# Mutating an antibody Fv against a DUF2274 protein

The target is a DUF2274 domain-containing protein from Alphaproteobacteria.

Target sequence: MSKLRITLPAEEKPVNLRVQLSAALYRDIELYAEILSVDHPGRSVEPQSLIAPMLENFITNDRSFREAKKRRLNGASP

Starting Fv, with the heavy (H:) and light (L:) chains each numbered sequentially: VH: QVQLQESGAELVRPGASVKLSCKASGYTFTKQRMNWVKQRPGQGLEWIGNIHPGNGETNYNQKFKDKATLTVDKSSNTAYIQLSSPTSEDSAVYYCTRGRFIFLYWGQGTTLTVSA VL: DIQLTQSPALMSASPGEKVTMTCSASSSVDYMYWYQQKPRSSPKPWIYLTSKLASGVPARFSGSGSGTSYSLTISSMEAEDAATYYCQQHSGNTATFGGGTKLELK

Here is the predicted structure of the unmutated complex.
Amino acid sequence: MSKLRITLPAEEKPVNLRVQLSAALYRDIELYAEILSVDHPGRSVEPQSLIAPMLENFITNDRSFREAKKRRLNGASP
Amino acid sequence: QVQLQESGAELVRPGASVKLSCKASGYTFTKQRMNWVKQRPGQGLEWIGNIHPGNGETNYNQKFKDKATLTVDKSSNTAYIQLSSPTSEDSAVYYCTRGRFIFLYWGQGTTLTVSA
Amino acid sequence: DIQLTQSPALMSASPGEKVTMTCSASSSVDYMYWYQQKPRSSPKPWIYLTSKLASGVPARFSGSGSGTSYSLTISSMEAEDAATYYCQQHSGNTATFGGGTKLELK
């Protein structure tokens, strides 16, 4: 019997990064979390949990980037 | 539900160190700053300082930096304020309140009386 | 260290009157926060980010200002509005409160 029961990962593992943010930027992220907590009183929003969604939102809503990515993925097809 | 439950009223003699507590529930304790606020009878609010329970970072009002020490116990989700060498000037209600900028959730307050 | 001065320290208003109280900062701040406190109760968040009402605050309340000058206004006084109001700011890693304005029903 073959050893071809190798399953591809359904998703990649998360990448952990250590980044330096300006104090002013982090204060804005903290304020953002507190405003969300005011608007949703039953939920506690932690500032650190917003960083990944903010990056994802920026990339997802960058139309120029999405179009450039689509062209590179389809580059074999003129 | 976010809840901050403070310890009961305390009566102490001058000079006897005292430690007040604030037990937090309904959120991730280690990810939100806890503040302490003093209010003497018939007086206004004074911010004492805060602590970030995740890393122990503290910020103090300069007026209180030699009076108050803020600590946490992560395992019990409890914040503490210890008052050194209390005098009658320290007789007040002490509130804990959560927040970095907006103090949305407040404990019920602990009355400290330093007997003459 | 930014100091907040509230004026007046004490005021009275009859039902229906417009009420305005002020909070002055010793140097410029980005936002002002306001709390309502009634006797034997913890302070309640009232206005945040200078002008946004906290949950459950009646629409007759408003906040305004910028720089060093901020105010809380009640368009039409009601009996339940009798309380002490505190302003608060954050600068850097520290916070300060004003001395409070006690609003009584006339």

Nobody has measured binding here, so every structure and outcome below is a computed prediction.

## Candidate 1

The mutations are H:p.Tyr27Ser + L:p.Tyr48Phe. H:Tyr27, in CDR-H1, grazes Ser44 of the target (target residues carry no prefix), while the framework residue L:Tyr48 rests against Val38.

The candidate underperforms the starting Fv in silico, so the start remains the working design. No reliable binding mode emerges, and either the lost heavy-chain ring or the lost light-chain hydroxyl could be responsible.

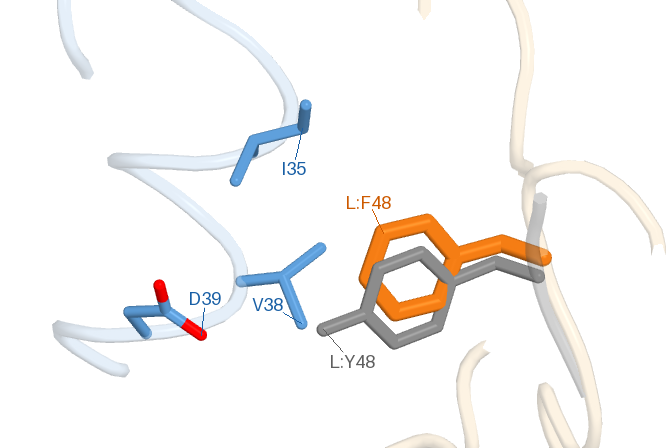
L:p.Tyr48Phe beside Ile35, Val38 and Asp39, with the old side chain gray, the new one orange and target residues blue. The close-ups each come from a single predicted structure, whose polar contacts are dashed; the text goes by what most predictions agree on, which may be fewer bonds.

## Candidate 2

H:p.Phe101Asn changes a CDR-H3 residue that lies against Arg27, Glu30, Leu31 and Glu34 on a target helix, with its backbone hydrogen-bonded to Glu34.

The modelled interaction gets weaker, and the mutation is dropped. The Fv cannot be placed with confidence. A small polar amide is probably a poor substitute for a ring that covers Leu31 and the aliphatic stems of its charged neighbours.

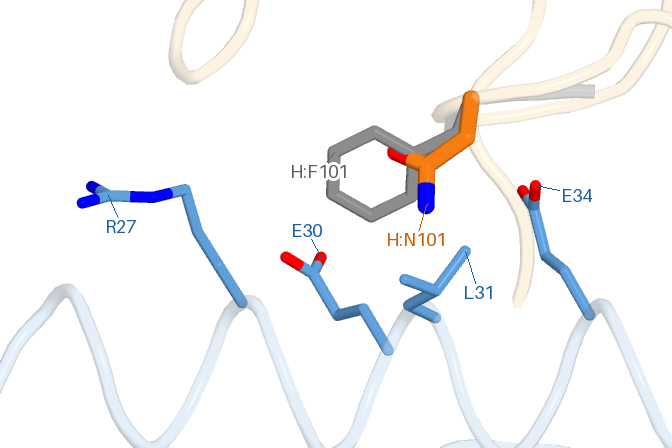
H:p.Phe101Asn laid onto the earlier design's pose, with Arg27, Glu30, Leu31 and Glu34.

## Candidate 3

Next is L:p.Leu49Ile + L:p.His90Val. L:Leu49 in CDR-L2 meets the hydrophobic pair Leu31 and Ile35, whereas L:His90 in CDR-L3 makes no lasting contact with the target.

This pair outperforms the start in silico and becomes the working design. L:Ile49 touches the same residues and L:Val90 stays out of the interface, so the contacts do not explain the gain.

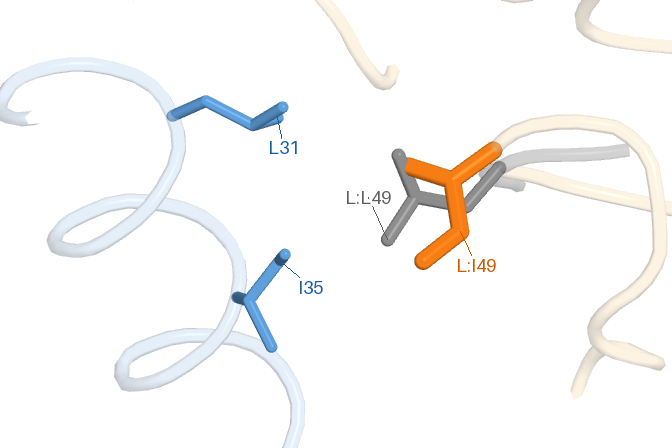
L:p.Leu49Ile next to Leu31 and Ile35.

## Candidate 4

H:p.Gly26Asp + H:p.Ile102Thr alters a CDR-H1 glycine that skims Gly42 and a CDR-H3 isoleucine that leans on Glu34 and hydrogen-bonds to it through the backbone.

The modelled interaction gets much weaker, and neither mutation is kept. The prediction settles on no convincing arrangement. Threonine may offer the helix too little nonpolar surface, or aspartate may strain CDR-H1 and bring unwelcome charge to an acidic site.

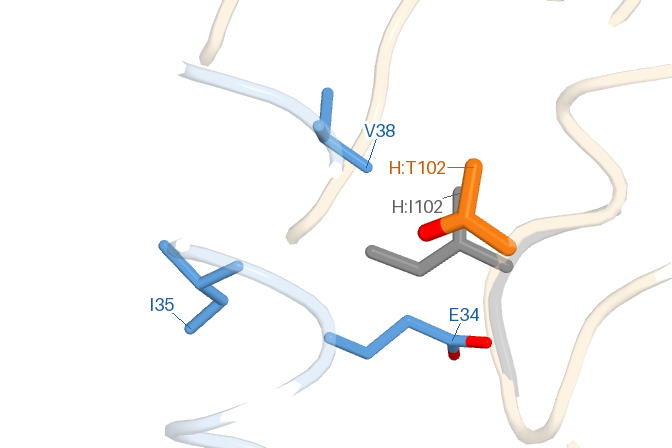
H:p.Ile102Thr with Glu34, Ile35 and Val38.

## Candidate 5

L:p.Tyr33Met replaces a CDR-L1 ring that only brushes Leu31.

In silico, performance is about level, and the tyrosine stays. The methionine has no persistent target contact, which suggests that the original touch contributes little.

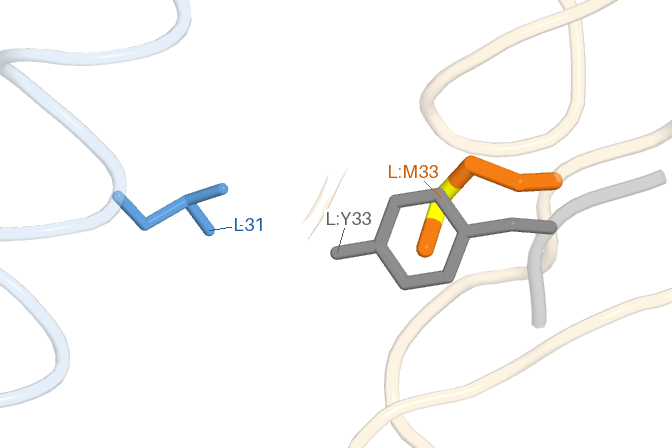
L:p.Tyr33Met near Leu31.

## Candidate 6

L:p.Ile49Leu restores the original residue where L:Ile49 sits against Leu31 and Ile35.

The modelled interaction is essentially unchanged, so the working design keeps isoleucine. Leucine reaches the same partners, and either isomer seems to suit this greasy patch. By inference, candidate 3 owes its gain mainly to L:Val90, perhaps acting indirectly through the structure of the Fv.

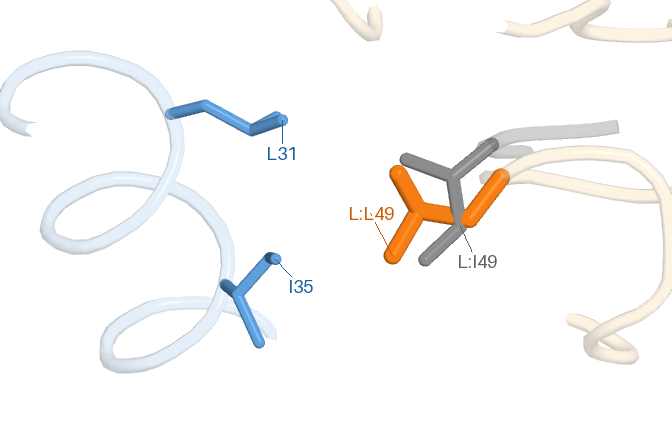
L:p.Ile49Leu beside Leu31 and Ile35.

## Candidate 7

This one combines H:p.Gly99Asn + L:p.Ser55Asn. H:Gly99 in CDR-H3 hardly reaches Glu34, and L:Ser55 in CDR-L2 has no regular partner on the target.

The modelled interaction gets stronger, and both mutations enter the working design. H:Asn99 now lies against Glu34, and L:Asn55 grazes Pro41. Elsewhere, H:Thr28 hydrogen-bonds to Glu46, H:Gln32 hydrogen-bonds to the Val45 backbone, and H:Arg33 forms a salt bridge with Glu30. The larger side chains may seat the Fv more snugly, though their contributions cannot be separated.

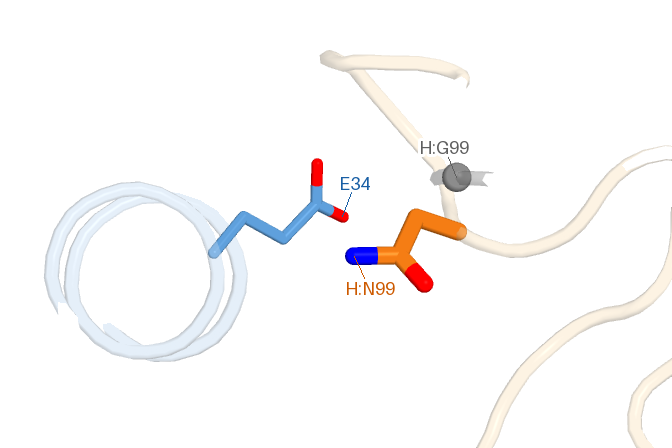
H:p.Gly99Asn next to Glu34.

## Candidate 8

H:p.Phe101Ile swaps the ring spanning Arg27, Glu30, Leu31 and Glu34 for a branched aliphatic group.

It underperforms in silico and is set aside. Isoleucine keeps the backbone bond to Glu34 and the other contacts, except Arg27. The interactions that H:Thr28, H:Gln32 and H:Arg33 just gained disappear, while the H:Thr28 backbone bonds to Ser44, H:Asn99 bonds to Glu34 and H:Tyr105 meets Pro41. Together with candidate 2, this suggests that the position needs the ring's breadth as well as its hydrophobicity.

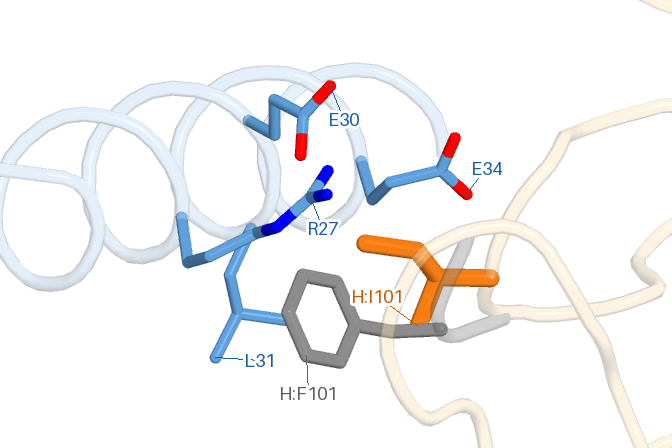
H:p.Phe101Ile with Arg27, Glu30, Leu31 and Glu34.

## Candidate 9

H:p.Thr28Arg + H:p.Asn99Lys puts positive charge near target glutamates. H:Thr28 hydrogen-bonds to Glu46, and H:Asn99 rests on Glu34.

The result is a weaker modelled interaction, so the working design stands. H:Arg28 does form a salt bridge with Glu46. H:Lys99 stays against Glu34 and bonds to Ser37, and H:Gln32 bonds to Ser44, but the bridge from H:Arg33 to Glu30 goes. The cost of ordering and desolvating long charged side chains may outweigh the new bonds.

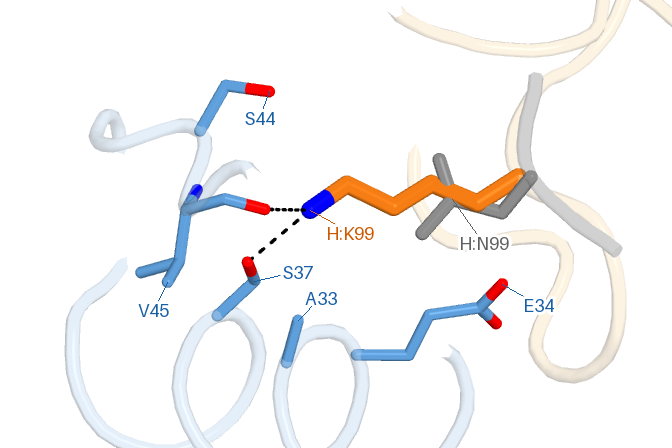
H:p.Asn99Lys among Ala33, Glu34, Ser37, Ser44 and Val45.

## Candidate 10

H:p.Gln32Phe changes the CDR-H1 residue that hydrogen-bonds to the backbone of Val45, in a target loop.

The phenylalanine outperforms the glutamine in silico and is carried forward. Its ring spreads across Ser44, Val45 and Glu46, and H:Ile102 gains contact with Leu31. Broad coverage of this loop seems to be worth more than an exposed hydrogen bond that competes with water.

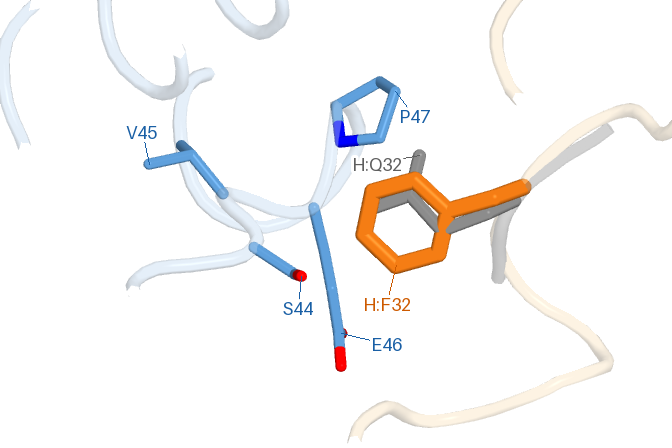
H:p.Gln32Phe alongside Ser44, Val45, Glu46 and Pro47.

## Candidate 11

In H:p.Lys31Asn + L:p.Asn55Ser, the CDR-H1 lysine lies along Glu46, and L:Asn55 by now hydrogen-bonds to the Val38 backbone.

The modelled interaction gets weaker, and both are discarded. H:Asn31 still touches Glu46 and adds a hydrogen bond, but L:Ser55 merely brushes Pro41, and H:Arg100 no longer nestles against Glu30. Serine may be too short to reach Val38, and removing a positive charge beside Glu46 could also hurt.

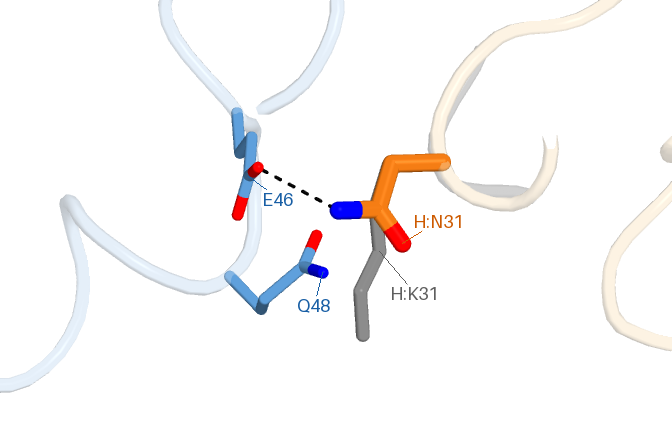
H:p.Lys31Asn near Glu46 and Gln48.

## Candidate 12

The mutations are H:p.Arg33Ile + L:p.Ala54Val. H:Arg33 in CDR-H1 forms a salt bridge with Glu30, and L:Ala54 in CDR-L2 has no stable target contact.

This candidate outperforms the working design in silico and replaces it. H:Ile33 only skims Glu30, and L:Val54 only skims Val38. However, L:Asn55 settles against Pro41, and H:Arg100 no longer sits close to the like-charged Arg27. Reduced charge repulsion or a better-seated CDR-L2 could explain the gain. Either way, the H:Arg33 bridge appears dispensable.

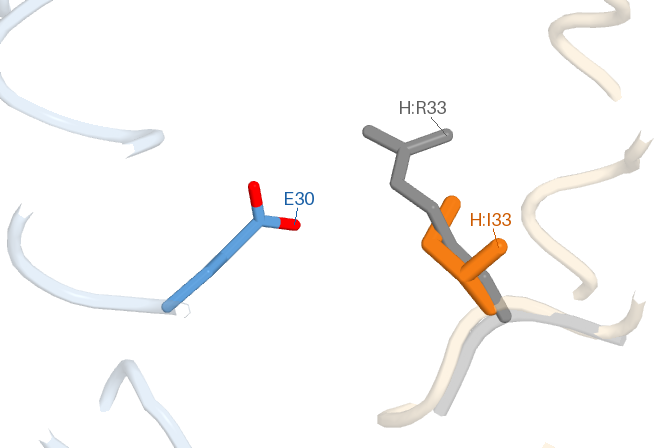
H:p.Arg33Ile beside Glu30.

## Candidate 13

H:p.Phe32Val + H:p.Leu104Asn changes the ring covering Ser44, Val45 and Glu46, along with a CDR-H3 leucine pressed against Ser37 and Val38.

The pair underperforms in silico and is not retained. H:Val32 just grazes Glu46, and H:Asn104 has only faint contact with Ser37 and Val38. Hydrogen bonds from H:Lys31 to Gln48 and from L:Asn55 to Val38 also vanish. Losing nonpolar bulk at either position plausibly loosens the surrounding interface.

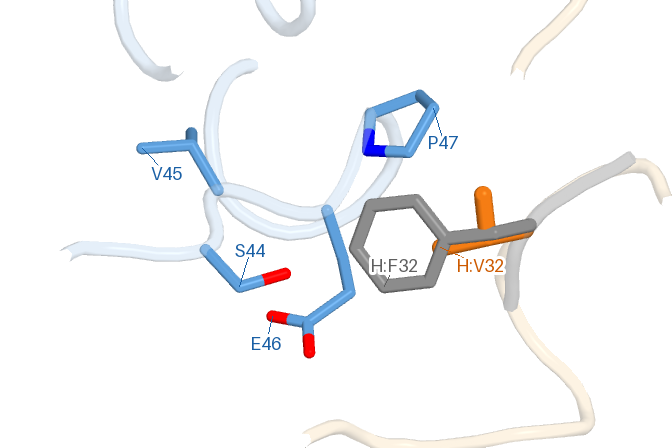
H:p.Phe32Val with Ser44, Val45, Glu46 and Pro47.

## Candidate 14

Here the mutations are H:p.Tyr27Val + L:p.Asn93Ser. H:Tyr27 lightly touches Ser44, and L:Asn93 in CDR-L3 hydrogen-bonds to Arg27.

A weaker modelled interaction leaves the working design as it is. H:Val27 keeps the light touch, while L:Ser93 brushes Arg27 without bonding. That missing bond is a plausible cause, but candidate 1 also removed H:Tyr27, whose ring may support CDR-H1.

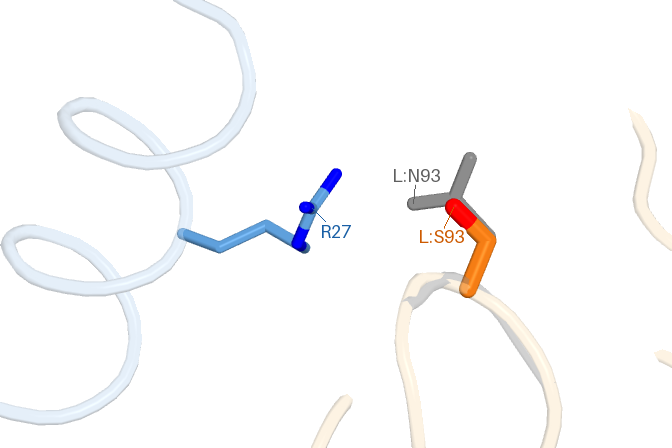
L:p.Asn93Ser next to Arg27.

## Candidate 15

H:p.Ile102Leu + L:p.Asn55Gly alters two well-connected residues. H:Ile102 now fits among Leu31, Glu34, Ile35 and Val38, and L:Asn55 bonds to the Val38 backbone while resting on Pro41.

In silico the candidate underperforms, and it goes no further. H:Leu102 retains only the backbone bond to Glu34, and L:Gly55 loses hold of the target. H:Phe101 picks up Glu30, but H:Leu104 leaves Ser37. Isoleucine's branching may fit the helix better than leucine's, although the lost asparagine could matter as much.

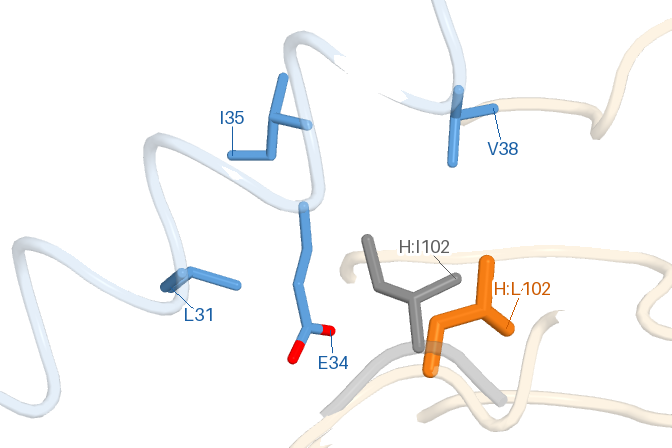
H:p.Ile102Leu among Leu31, Glu34, Ile35 and Val38.

## Candidate 16

H:p.Asn99Arg + H:p.Leu104Ser replaces the asparagine against Glu34 and the leucine against Ser37 and Val38.

The modelled interaction gets far weaker, and both are rejected. H:Arg99 keeps the Glu34 contact and bonds to Ser37 and the Val45 backbone, while H:Ser104 falls out of contact. H:Phe101 gains Glu30, and H:Arg100 is again near Arg27. The extra hydrogen bonds apparently cannot make up for lost hydrophobic cover and renewed repulsion, and the arginine may itself be a burden.

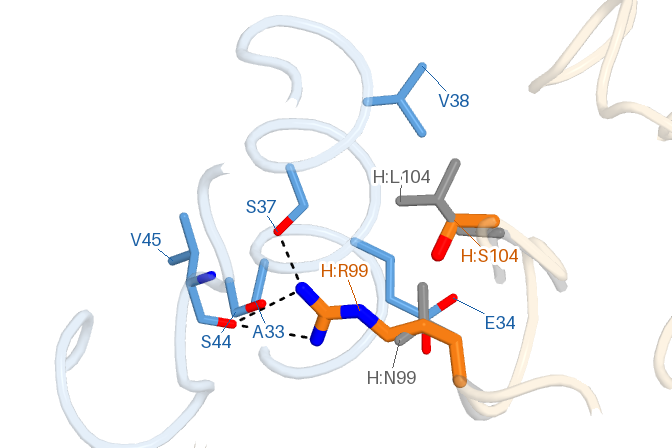
H:p.Asn99Arg + H:p.Leu104Ser with Glu34, Ser37, Val38, Ser44 and Val45.

## Candidate 17

H:p.Asn99Arg + H:p.Ile102Trp enlarges two CDR-H3 residues. Both touch Glu34, and H:Ile102 also meets Leu31, Ile35 and Val38.

This combination underperforms by a wide margin in silico and is dropped. No trustworthy complex is predicted, possibly because the bulky side chains crowd the loop off the helix. The arginine appears only in paired mutations, so its share is unknown.

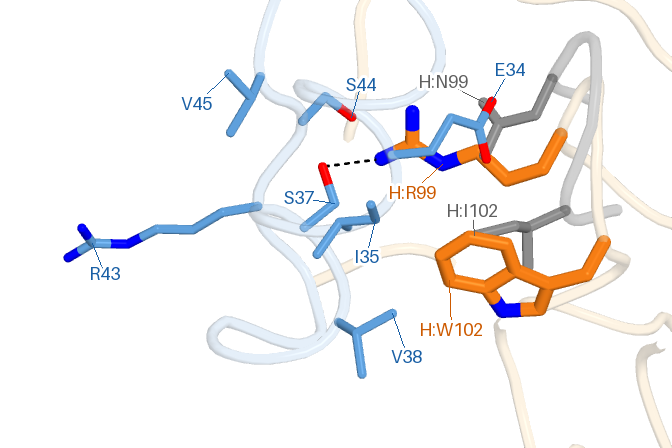
H:p.Asn99Arg + H:p.Ile102Trp near Glu34, Ile35, Ser37, Val38 and Arg43.

## Candidate 18

In H:p.Phe32Val + L:p.Tyr31Arg, the heavy-chain ring lies over Ser44, Val45 and Glu46, and the CDR-L1 tyrosine sits against Leu31.

The modelled interaction gets much weaker, and the working design is unchanged. The Fv shifts on the target, leaving H:Val32 on Ser44 alone and L:Arg31 still against Leu31. H:Thr28 and H:Lys31 lose their hold on Glu46, and H:Lys31 also releases Gln48. New contacts from H:Phe101 to Glu30, H:Tyr105 to Pro41 and L:Tyr33 to Glu34 do not compensate. As in candidate 13, valine seems too small for the target loop, and arginine may be a poor partner for Leu31.

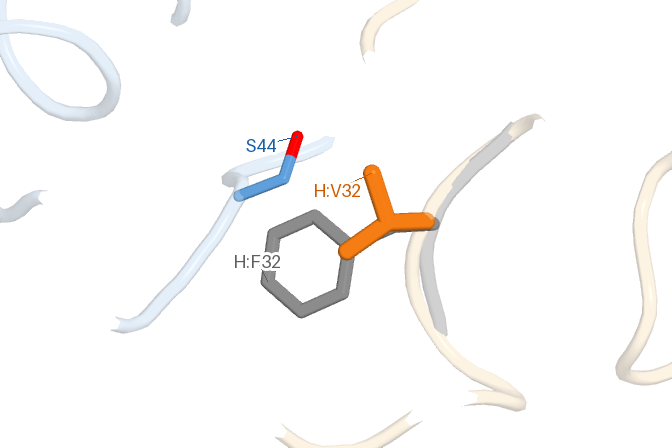
H:p.Phe32Val near Ser44, with the old binder laid onto the new pose.

## The best design and what the target wants

Candidate 12 is the overall best and far outperforms the start in silico, although its predicted interface is only moderately confident. It carries H:p.Gln32Phe + H:p.Arg33Ile + H:p.Gly99Asn + L:p.Leu49Ile + L:p.Ala54Val + L:p.Ser55Asn + L:p.His90Val.

Final sequence: VH: QVQLQESGAELVRPGASVKLSCKASGYTFTKFIMNWVKQRPGQGLEWIGNIHPGNGETNYNQKFKDKATLTVDKSSNTAYIQLSSPTSEDSAVYYCTRNRFIFLYWGQGTTLTVSA VL: DIQLTQSPALMSASPGEKVTMTCSASSSVDYMYWYQQKPRSSPKPWIYITSKLVNGVPARFSGSGSGTSYSLTISSMEAEDAATYYCQQVSGNTATFGGGTKLELK

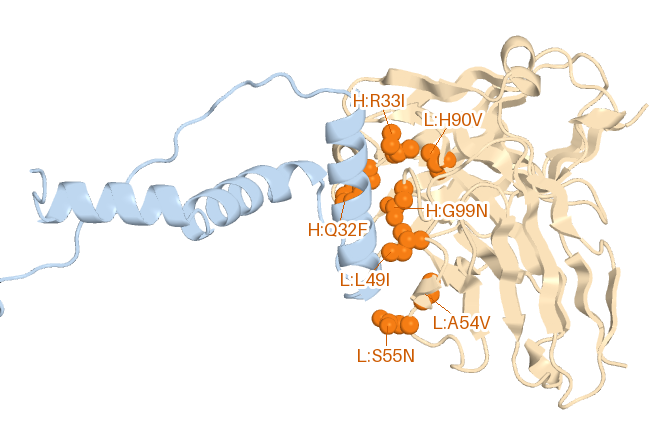
The whole final complex, with the target pale blue, the binder pale orange and side chains that differ from the start as orange spheres.

The predictions favor close hydrophobic cover of the helix face formed by Leu31, Ile35 and Val38. That means an aromatic ring at H:101, isoleucine at H:102, leucine at H:104 and either isoleucine or leucine at L:49, flanked by L:Tyr31 and L:Tyr48. The backbone of H:100 to H:102 hydrogen-bonds to Glu34, and H:Arg100 pairs with Glu30.

On the target loop from Ser44 to Glu46, they favor a broad ring at H:32, with H:Thr28, H:Lys31 and H:Arg98 supplying hydrogen bonds to Glu46, Gln48 and Ser44, respectively. Asparagine fits at H:99 against Glu34, at L:55 by Val38 and Pro41, and at L:93 by Arg27, though that evidence comes from paired mutations.

The predictions disfavor shrinking the rings at H:32 and H:101, putting polar residues at the hydrophobic CDR-H3 positions, and enlarging H:102 to tryptophan. Extra positive charge is also best avoided: despite the site's glutamates, every candidate that adds arginine or lysine underperforms in silico.